The target is the S-adenosyl-l-methionine hydroxide adenosyltransferase C-terminal domain-containing protein from an Elusimicrobiota bacterium.

Target sequence: MTLQNFSYEIKKLGNKKIVVGKYLFSDSFGNIITSLPEEVLNKNKIERYYLTICYKNKPMFKAKIKKCYADVKEKEFLAYVNSIGYIEVAINKANAYEFLKNKIDLTSSEFWLVYE

Starting minibinder sequence: MPRSEEEIERIVELMRRMLRRALREGKPVIPPEALVRRRGRYLLRRARDVRYEVEEGVPARILYLPPGGPEIVPESEEAVEELLEVFRRWLRRL

Predicted complex (target, then binder):
Amino acid sequence: MTLQNFSYEIKKLGNKKIVVGKYLFSDSFGNIITSLPEEVLNKNKIERYYLTICYKNKPMFKAKIKKCYADVKEKEFLAYVNSIGYIEVAINKANAYEFLKNKIDLTSSEFWLVYE
Amino acid sequence: MPRSEEEIERIVELMRRMLRRALREGKPVIPPEALVRRRGRYLLRRARDVRYEVEEGVPARILYLPPGGPEIVPESEEAVEELLEVFRRWLRRL
């Protein structure tokens, strides 16, 4: 159990429950570390989740949540729990930060973890 | 909207834990982009003849192991705090 969590909120969107996280930083591979801790995931139901990157209240990009690194199409977004226990966003065989930094303002973007 | 100093310090604290773990265990970690781009240099070799080199003026060993990218091992607790100052300044500019 983590003694400190970053700020996140839970809200409803229609019949869906979502957890809203924020951008923390990017690593040297350009992967995006979010404020969403692994504790917000039901690890037995990973397939029921997806992550939406939202900017100015508009859904911009969608990433599937992976339990482990599985084959995804080249240049497709994916998300997973990283080694420090936070949900991390990447683009297969590409640099997510470089792709995103000219399209959205990451510090004012939201990461919506959606459970269906 | 700009991040509050409180949010910045929470992110810095997360990074401090990562860097201290790397220091204690002697295991490289993938650094924030700010730490690599801020220091700006790699001494890189091809995969078959990889050597680890410390970039001058960087308070950490920078390790490059193809096909991956640079990873770092801080040299001391003082080095951890120097790296965190660079990271903190970067976070304030976002």

All structures and binding outcomes here are computed predictions, not laboratory measurements.

Q: The first trial gives the binder Arg10His, Val36Glu, Arg37Glu and Leu91Gly. Arg10, in the first helix, rests on the target's Phe6. Val36 and Leu91 graze the target's Ser28 and Leu24, and Arg37 makes no steady contact. Is this variant a weaker or stronger partner?

A: Weaker, the prediction suggests, so the starting design remains the current lead. No reliable pose emerges. Glycine at 91 may loosen the second helix, but the four effects cannot be separated.

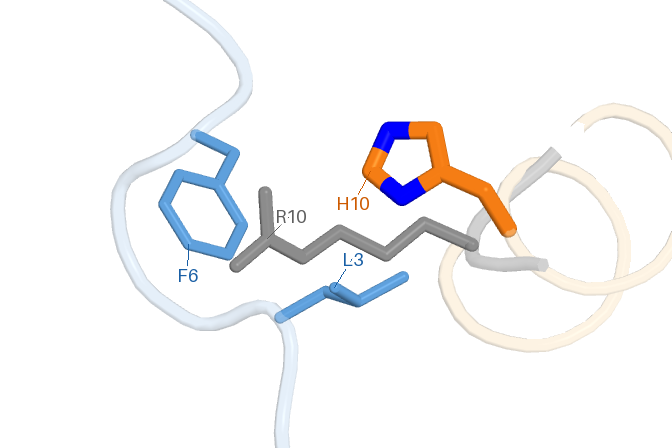
Arg10His near the target's Leu3 and Phe6, with the old side chain gray, the new one orange and target residues blue. Only one of the repeated predictions is pictured each time, with dashes for its possible hydrogen bonds; only those that persist from model to model count as bonds in the text.

Q: Consider Met15Ile, Pro31Gln and Arg37His. Met15 packs against the target's Phe25, loop residue Pro31 lies on the target's Ser28 and shares a backbone hydrogen bond with it, and Arg37 is free. Do they raise, lower or preserve binding?

A: They lower predicted binding sharply and are dropped. The binder's placement becomes uncertain. Proline may hold the loop in shape for backbone pairing, and branched isoleucine may fit less well than flexible methionine.

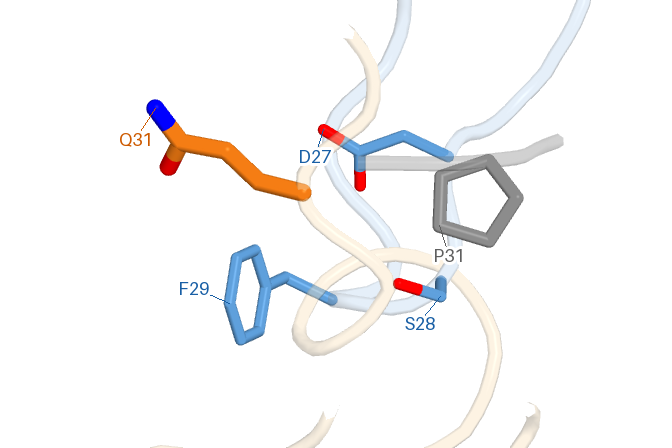
Pro31Gln laid onto the earlier pose, beside the target's Asp27, Ser28 and Phe29.

Q: Arg3 hydrogen-bonds to the backbone of the target's Tyr23 and Leu24, Ile30 packs on the target's Asp27 and Phe29, and Pro59 has no steady contact. What do Arg3Tyr, Ile30Gly and Pro59Arg do to affinity?

A: Predicted affinity falls far, no trustworthy pose remains, and the lead stays. Tyrosine cannot match arginine's several hydrogen-bond donors, and glycine has no side chain to pack, so either could be responsible.

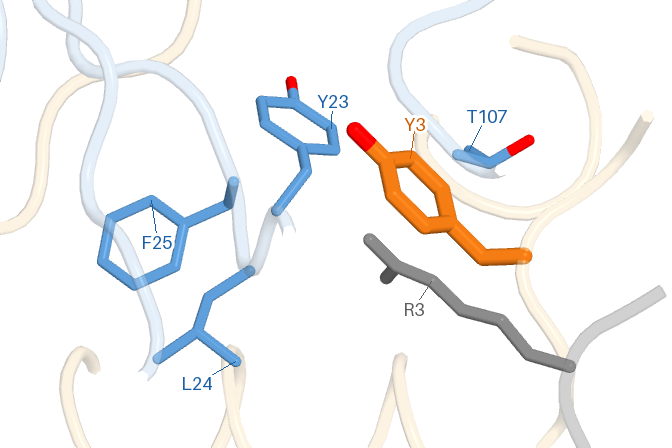
Arg3Tyr laid onto the earlier pose, near the target's Tyr23, Leu24 and Phe25.

Q: This trial combines Arg17Glu, Leu43Pro, Leu63Val and Leu94Ile. Only Leu94, the binder's last residue, has a steady contact, with the target's Thr107. Is the variant a weaker or stronger partner?

A: Much stronger, as modelled, and it becomes the current lead. The pose shifts: Ile94 packs on the target's Tyr23, Glu17 brushes the target's Met1 and Thr2, and the binder's Val36 settles on the target's Ser28. Pro43 and Val63 stay off the interface. Better seating may explain the gain, but no single mutation can claim it.

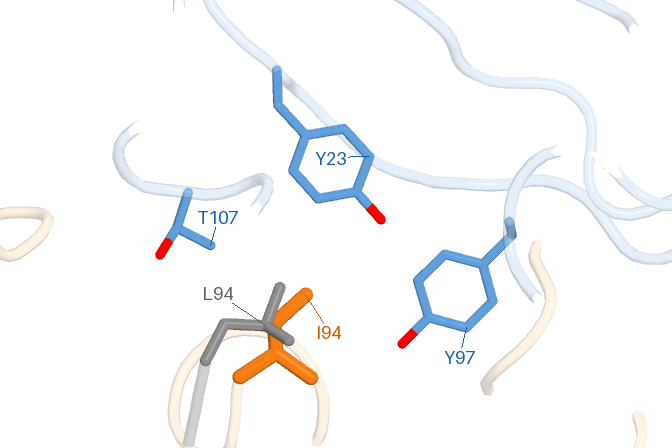
Leu94Ile with the target's Tyr23, Tyr97 and Thr107.

Q: Consider Glu17Lys, Arg45Lys, Pro70Arg and Trp90Arg. Trp90, in the second helix, packs on the target's Phe25. Glu17 skims the target's first residues, Pro70 skims its Ser28, and Arg45 is free. Is binding raised, lowered or preserved?

A: Greatly lowered in the prediction, so none is kept. Arg90 and Lys17 lose touch with the target, and Arg70 only grazes its Ser28 and Phe29. Replacing an aromatic partner for the target's Phe25 with a charged side chain is a plausible cost.

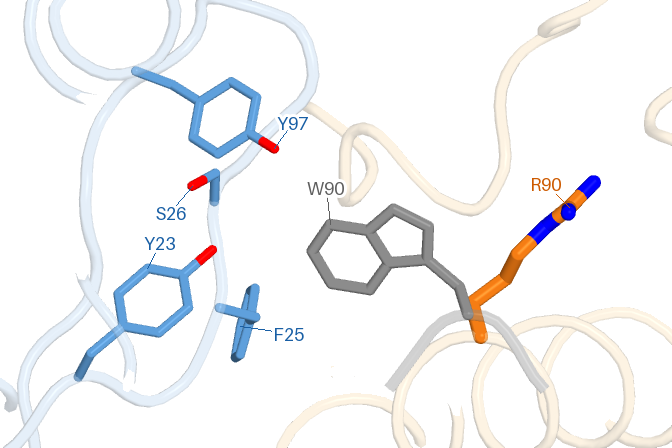
Trp90Arg with the target's Tyr23, Phe25, Ser26 and Tyr97.

Q: Loop residue Glu33 pairs backbones with the target's Ser26, packs on its Tyr97 and sits near its like-charged Glu98. Arg45 has no steady contact. What do Glu33His and Arg45Glu do to affinity?

A: They raise predicted affinity, and both enter the lead. His33 keeps the backbone bond and packs on the target's Ser26 as well as Tyr97, while Glu45 stays free. The binder's Trp90 gains the target's Tyr23, as Ile94 moves to the target's Thr107. Relief of charge repulsion is a likely contributor, though untested alone.

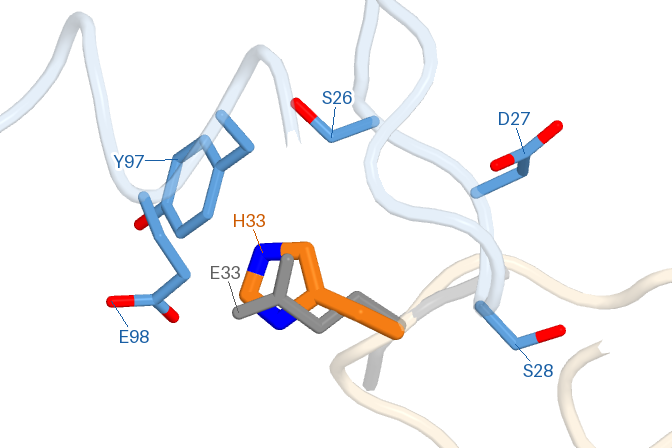
Glu33His with the target's Ser26, Tyr97 and Glu98.

Q: The binder takes Met1Thr, Arg10Met, Ile11Phe and Glu17Phe. Met1 grazes the target's Thr107 and Ser108, while along the first helix Arg10 packs on the target's Phe6, Ile11 on its Phe6 and Leu24, and Glu17 on its Leu3. Is this a weaker or stronger partner?

A: Far weaker by prediction, and the lead holds. The complex cannot be modelled with confidence. Phenylalanine may be too bulky for the space Ile11 fills.

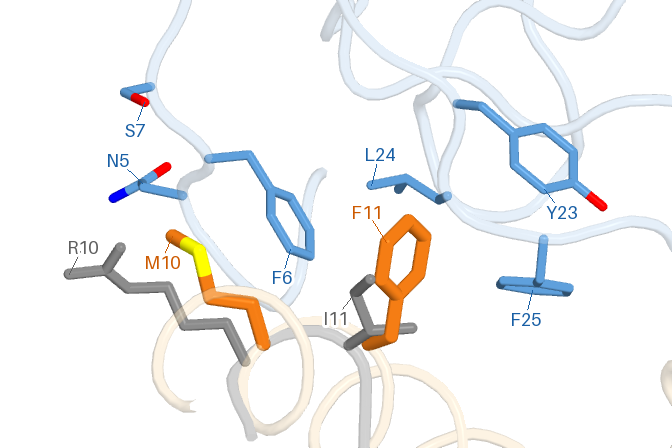
Ile11Phe and Arg10Met laid onto the earlier pose, near the target's Phe6, Leu24 and Phe25.

Q: Consider Glu13Met and Pro31Val. Glu13 rests on the target's Gln4, and Pro31 still packs and pairs backbones with the target's Ser28. Do they raise, lower or preserve binding?

A: They lower computed binding steeply and are discarded. As with glutamine at 31, no dependable pose appears. That hints that the loop needs proline's rigidity, although neither replacement comes alone.

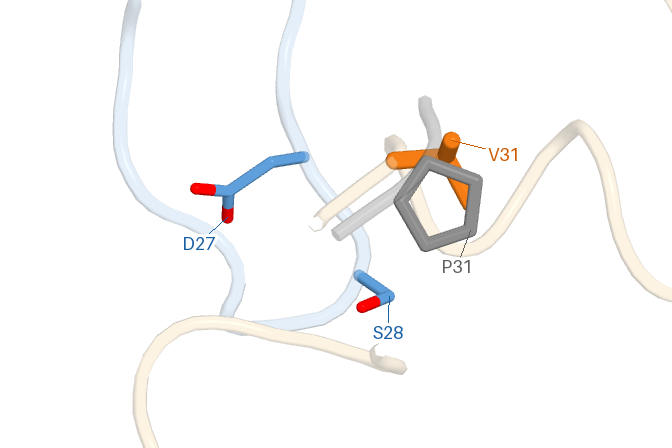
Pro31Val laid onto the earlier pose, beside the target's Asp27 and Ser28.

Q: Arg51 lies in a binder loop without steady target contact. What does Arg51Glu do to affinity?

A: It raises predicted affinity and joins the lead. Glu51 makes no steady contact either, so the contacts do not explain the gain. An effect on overall charge or on the binder's own fold is possible.

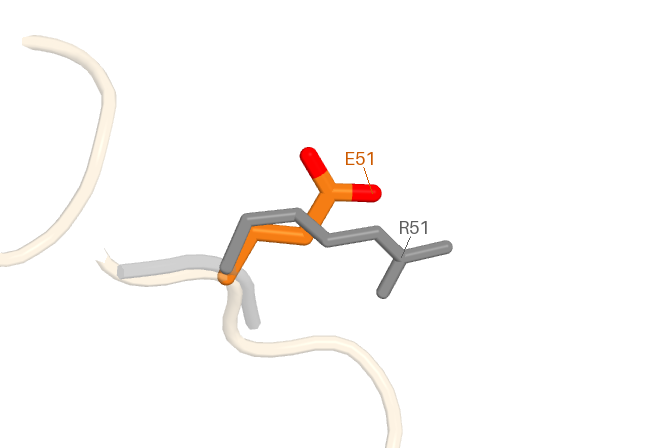
Arg51Glu, with no target residue close enough to draw.

Q: This trial makes Glu7Asp, Arg10Gln and Phe87Tyr. Glu7 lightly touches the target's Phe6 and Lys22, Arg10 packs on its Phe6, and Phe87, in the second helix, packs on its Phe25. Is the variant a weaker or stronger partner?

A: Much weaker, the prediction indicates, and it is set aside. With no reliable pose, the cause is unclear, though aspartate is generally a poorer helix former than glutamate.

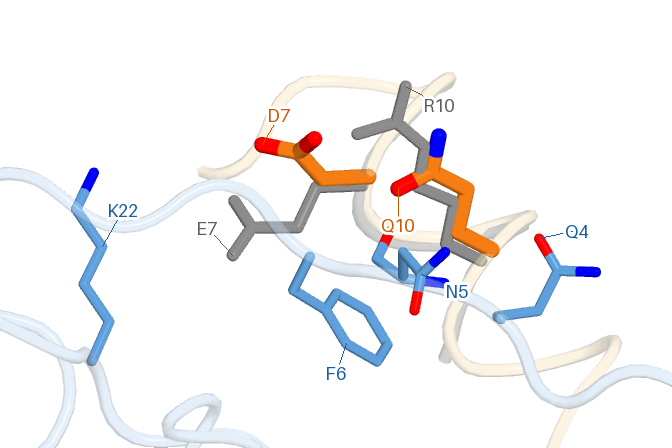
Arg10Gln and Glu7Asp laid onto the earlier pose, near the target's Gln4, Asn5, Phe6 and Lys22.

Q: Consider Val36Glu, Gly68Ala and Pro70Gly. Val36 and Gly68 graze the target's Ser28 and Phe29 respectively, and Pro70 packs on its Ser28 with a backbone hydrogen bond. Is binding raised, lowered or preserved?

A: Markedly lowered, as computed, leaving the lead unchanged. Glu36 and Ala68 now pack where their predecessors grazed, and Gly70 keeps the bond but not the packing. Elsewhere, the binder's Arg3 and Ile11 lose packing on the target's Leu24 and Phe25. Reshaping this loop may unseat the first helix.

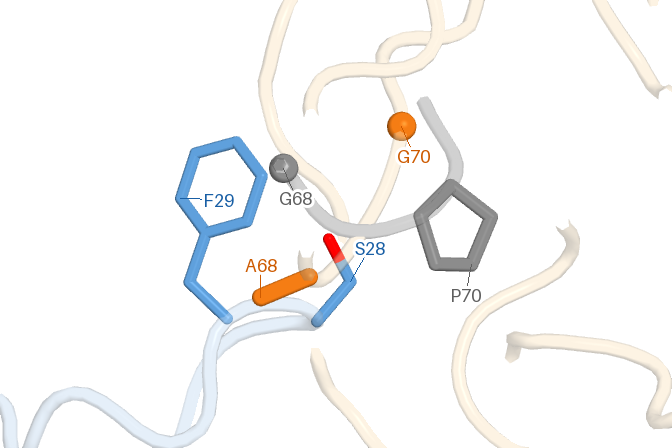
Pro70Gly and Gly68Ala with the target's Ser28 and Phe29.

Q: Loop residue Pro66 has no steady contact, and Phe87 lies against the target's Phe25. What do Pro66Glu and Phe87Gln do to affinity?

A: Predicted affinity drops a long way, and the pair is rejected. Neither new residue holds a contact. The binder's Pro70 loses the target's Ser28, and Trp90 loses the target's Tyr23. Removing Pro66 may disturb the loop carrying Pro70, but the two mutations are not separated here.

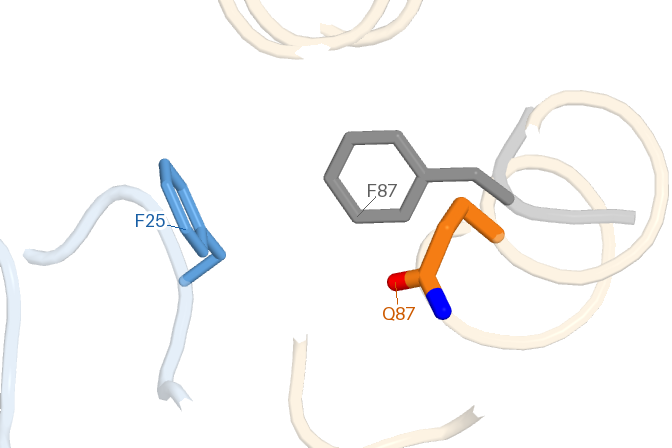
Phe87Gln beside the target's Phe25.

Q: Glu7 brushes the target's Phe6 and Lys22, while His33 pairs backbones with its Ser26 and packs on its Ser26 and Tyr97. Is the Glu7Trp, His33Ser variant a weaker or stronger partner?

A: Far weaker in the model, so the lead stands. Trp7 packs on the target's Phe6, Lys22, Leu24 and Ser35, but the pose shifts and Ser33 keeps only the backbone bond. The binder's Arg3 and Trp90 also lose packing. Tryptophan may push the binder out of place, or serine may be too small to reach the target's Tyr97.

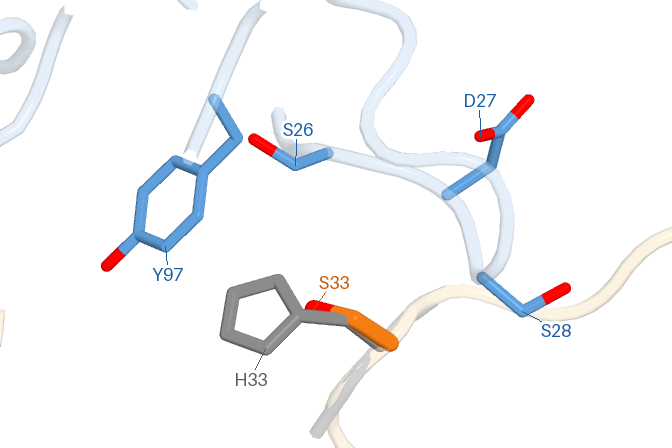
His33Ser with the target's Ser26, Asp27 and Tyr97.

Q: Consider Ile11Leu, Pro32Asp and Phe87Trp. All three original residues pack on the target's Phe25, and Ile11 also meets its Phe6 and Leu24. Do the mutations raise, lower or preserve binding?

A: They lower predicted binding severely and are not kept. No credible pose is found. Changing shape, charge and bulk around one aromatic ring probably disrupts a close fit.

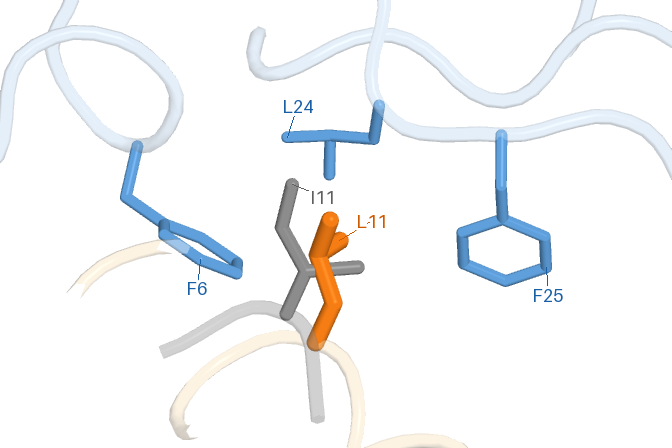
Ile11Leu laid onto the earlier pose, near the target's Phe6, Leu24 and Phe25.

Q: Loop residue Gly69 just reaches the target's Ser28 and Phe29. What does Gly69Val do to affinity?

A: It cuts predicted affinity sharply, so glycine stays. Val69 packs on both residues, yet the binder's Arg3 and Ile11 again lose packing on the target's Leu24 and Phe25. This mutation acts alone, suggesting that valine's bulk or stiffer backbone gains local contact at the expense of the wider fit.

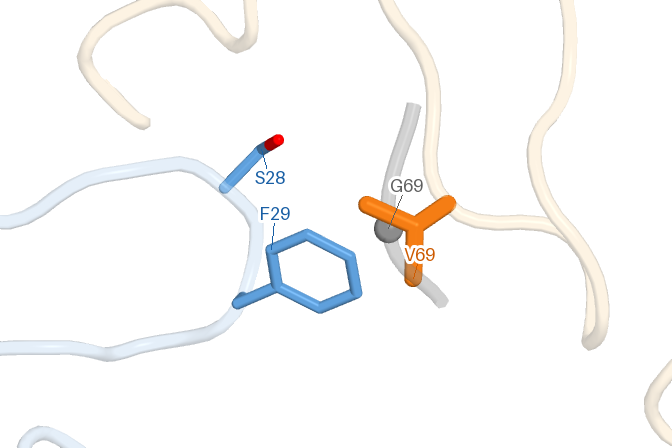
Gly69Val with the target's Ser28 and Phe29.

Q: This trial combines Arg10Glu, Val54Leu and Phe87Gln. Arg10 packs on the target's Phe6, Phe87 packs on its Phe25, and Val54 sits in a strand without steady contact. Is the variant a weaker or stronger partner?

A: Stronger, by prediction, and it becomes the current lead. In a shifted pose, Glu10 packs on the target's Leu3, Gln4 and Asn5, hydrogen-bonding to the backbone of Gln4 and Asn5 and to the Asn5 side chain. Leu54 and Gln87 make no steady contact. The binder's Met1 gains backbone bonds to the target's Asp105 and Thr107, while Ile30 leaves the target's Asp27 and Phe29.

A carboxylate suits backbone NH groups, making Glu10 the likeliest contributor, though it is not isolated. Phe87Gln appears in both a loss and a gain, so the ring at 87 seems dispensable in this setting.

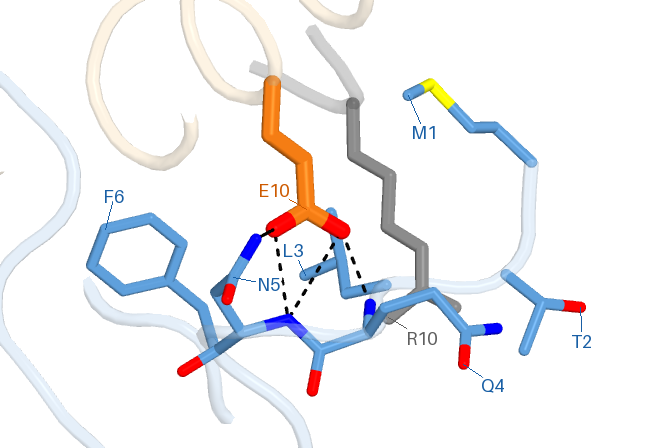
Arg10Glu with the target's Leu3, Gln4, Asn5 and Phe6.

Q: Consider Arg3Trp, Ile11Arg and Leu14His. Arg3 bonds to the backbone of the target's Tyr23 and Leu24 and packs on its Phe6, Tyr23 and Thr107. Ile11 packs on the target's Phe6, Leu24 and Phe25, and Leu14 on its Met1 and Tyr86. Is binding raised, lowered or preserved?

A: Heavily lowered in the prediction, and the lead is retained. No convincing pose survives. The mutations remove arginine's hydrogen bonding and put polar groups on a hydrophobic helix face, both likely costs.

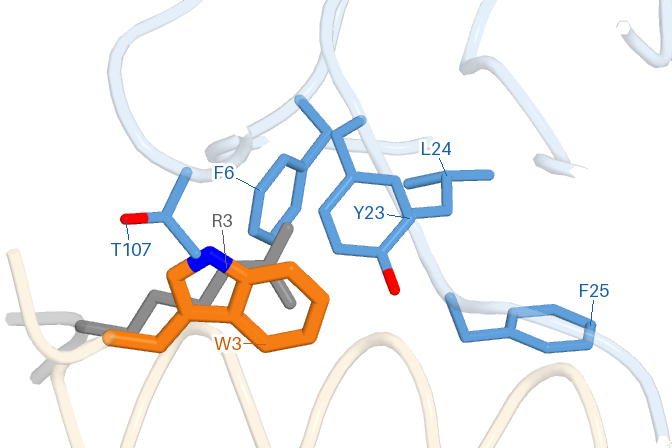
Arg3Trp laid onto the earlier pose, near the target's Phe6, Tyr23, Leu24 and Thr107.

Q: Val29 packs on the target's Ile84, Glu17 grazes its Met1, and Leu44 and Glu45 graze its Lys93. What do Glu17Gln, Val29Phe, Leu44Phe and Glu45Gln do to affinity?

A: They greatly reduce predicted affinity and are left out. The binder's Phe29 still packs on the target's Ile84, Gln17 packs on the target's Met1, Phe44 grazes its Lys93, and Gln45 loses contact. These small differences hardly explain the drop, though added bulk or lost negative charge may matter.

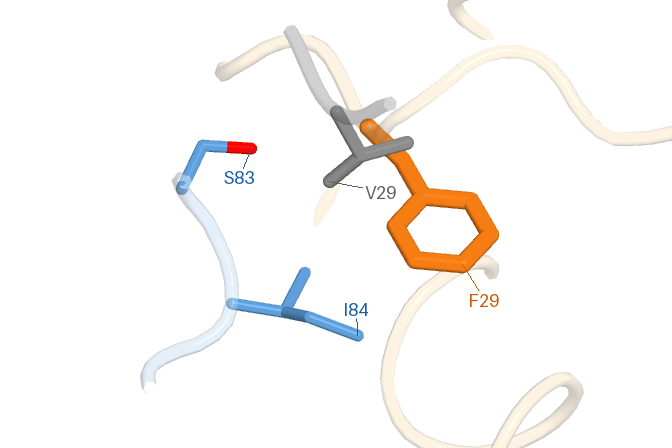
Val29Phe with the target's Ser83 and Ile84.

The best design overall, predicted to bind far better than the start, carries Arg10Glu, Arg17Glu, Glu33His, Leu43Pro, Arg45Glu, Arg51Glu, Val54Leu, Leu63Val, Phe87Gln and Leu94Ile.

Final sequence: MPRSEEEIEEIVELMREMLRRALREGKPVIPPHALVRRRGRYPLERARDVEYELEEGVPARIVYLPPGGPEIVPESEEAVEELLEVQRRWLRRI

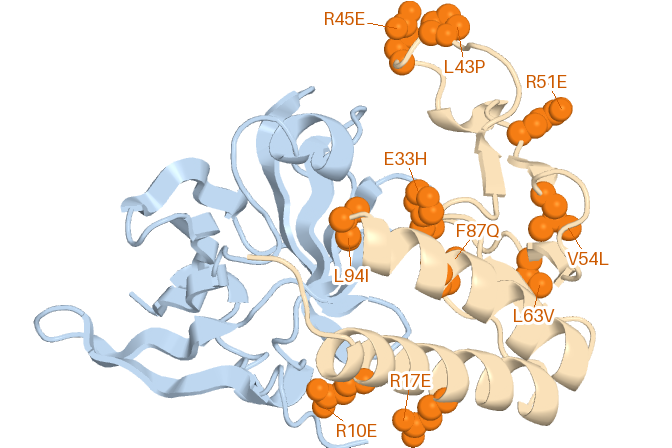
The final complex, with the target pale blue, the binder pale orange and the side chains that differ from the start as orange spheres.

The predictions favor a binder that covers the target's Phe6, Leu24, Phe25, Ile84 and Tyr86 with well-fitted hydrophobic side chains: Ile11, Leu14, Met15, Met18, Val29, Ile30 and Trp90. They favor arginine at binder position 3 to donate hydrogen bonds to the target's Tyr23 and Leu24 backbone, and glutamate at 10 to bond with the target's Gln4 and Asn5. The binder loop holding Pro31, Pro32 and His33 pairs backbones with the target's Ser26 and Ser28, and appears to want rigid prolines followed by a sizeable, non-acidic residue.

Every predicted gain includes an arginine-to-glutamate swap, though only the one at 51 is tested alone. The predictions argue against valine at 69, and more tentatively against reshaping the surrounding loop, altering Ile11 or putting charge at 90. Extra local packing is no advantage in these models when it pulls the binder away from the target's Leu24 and Phe25.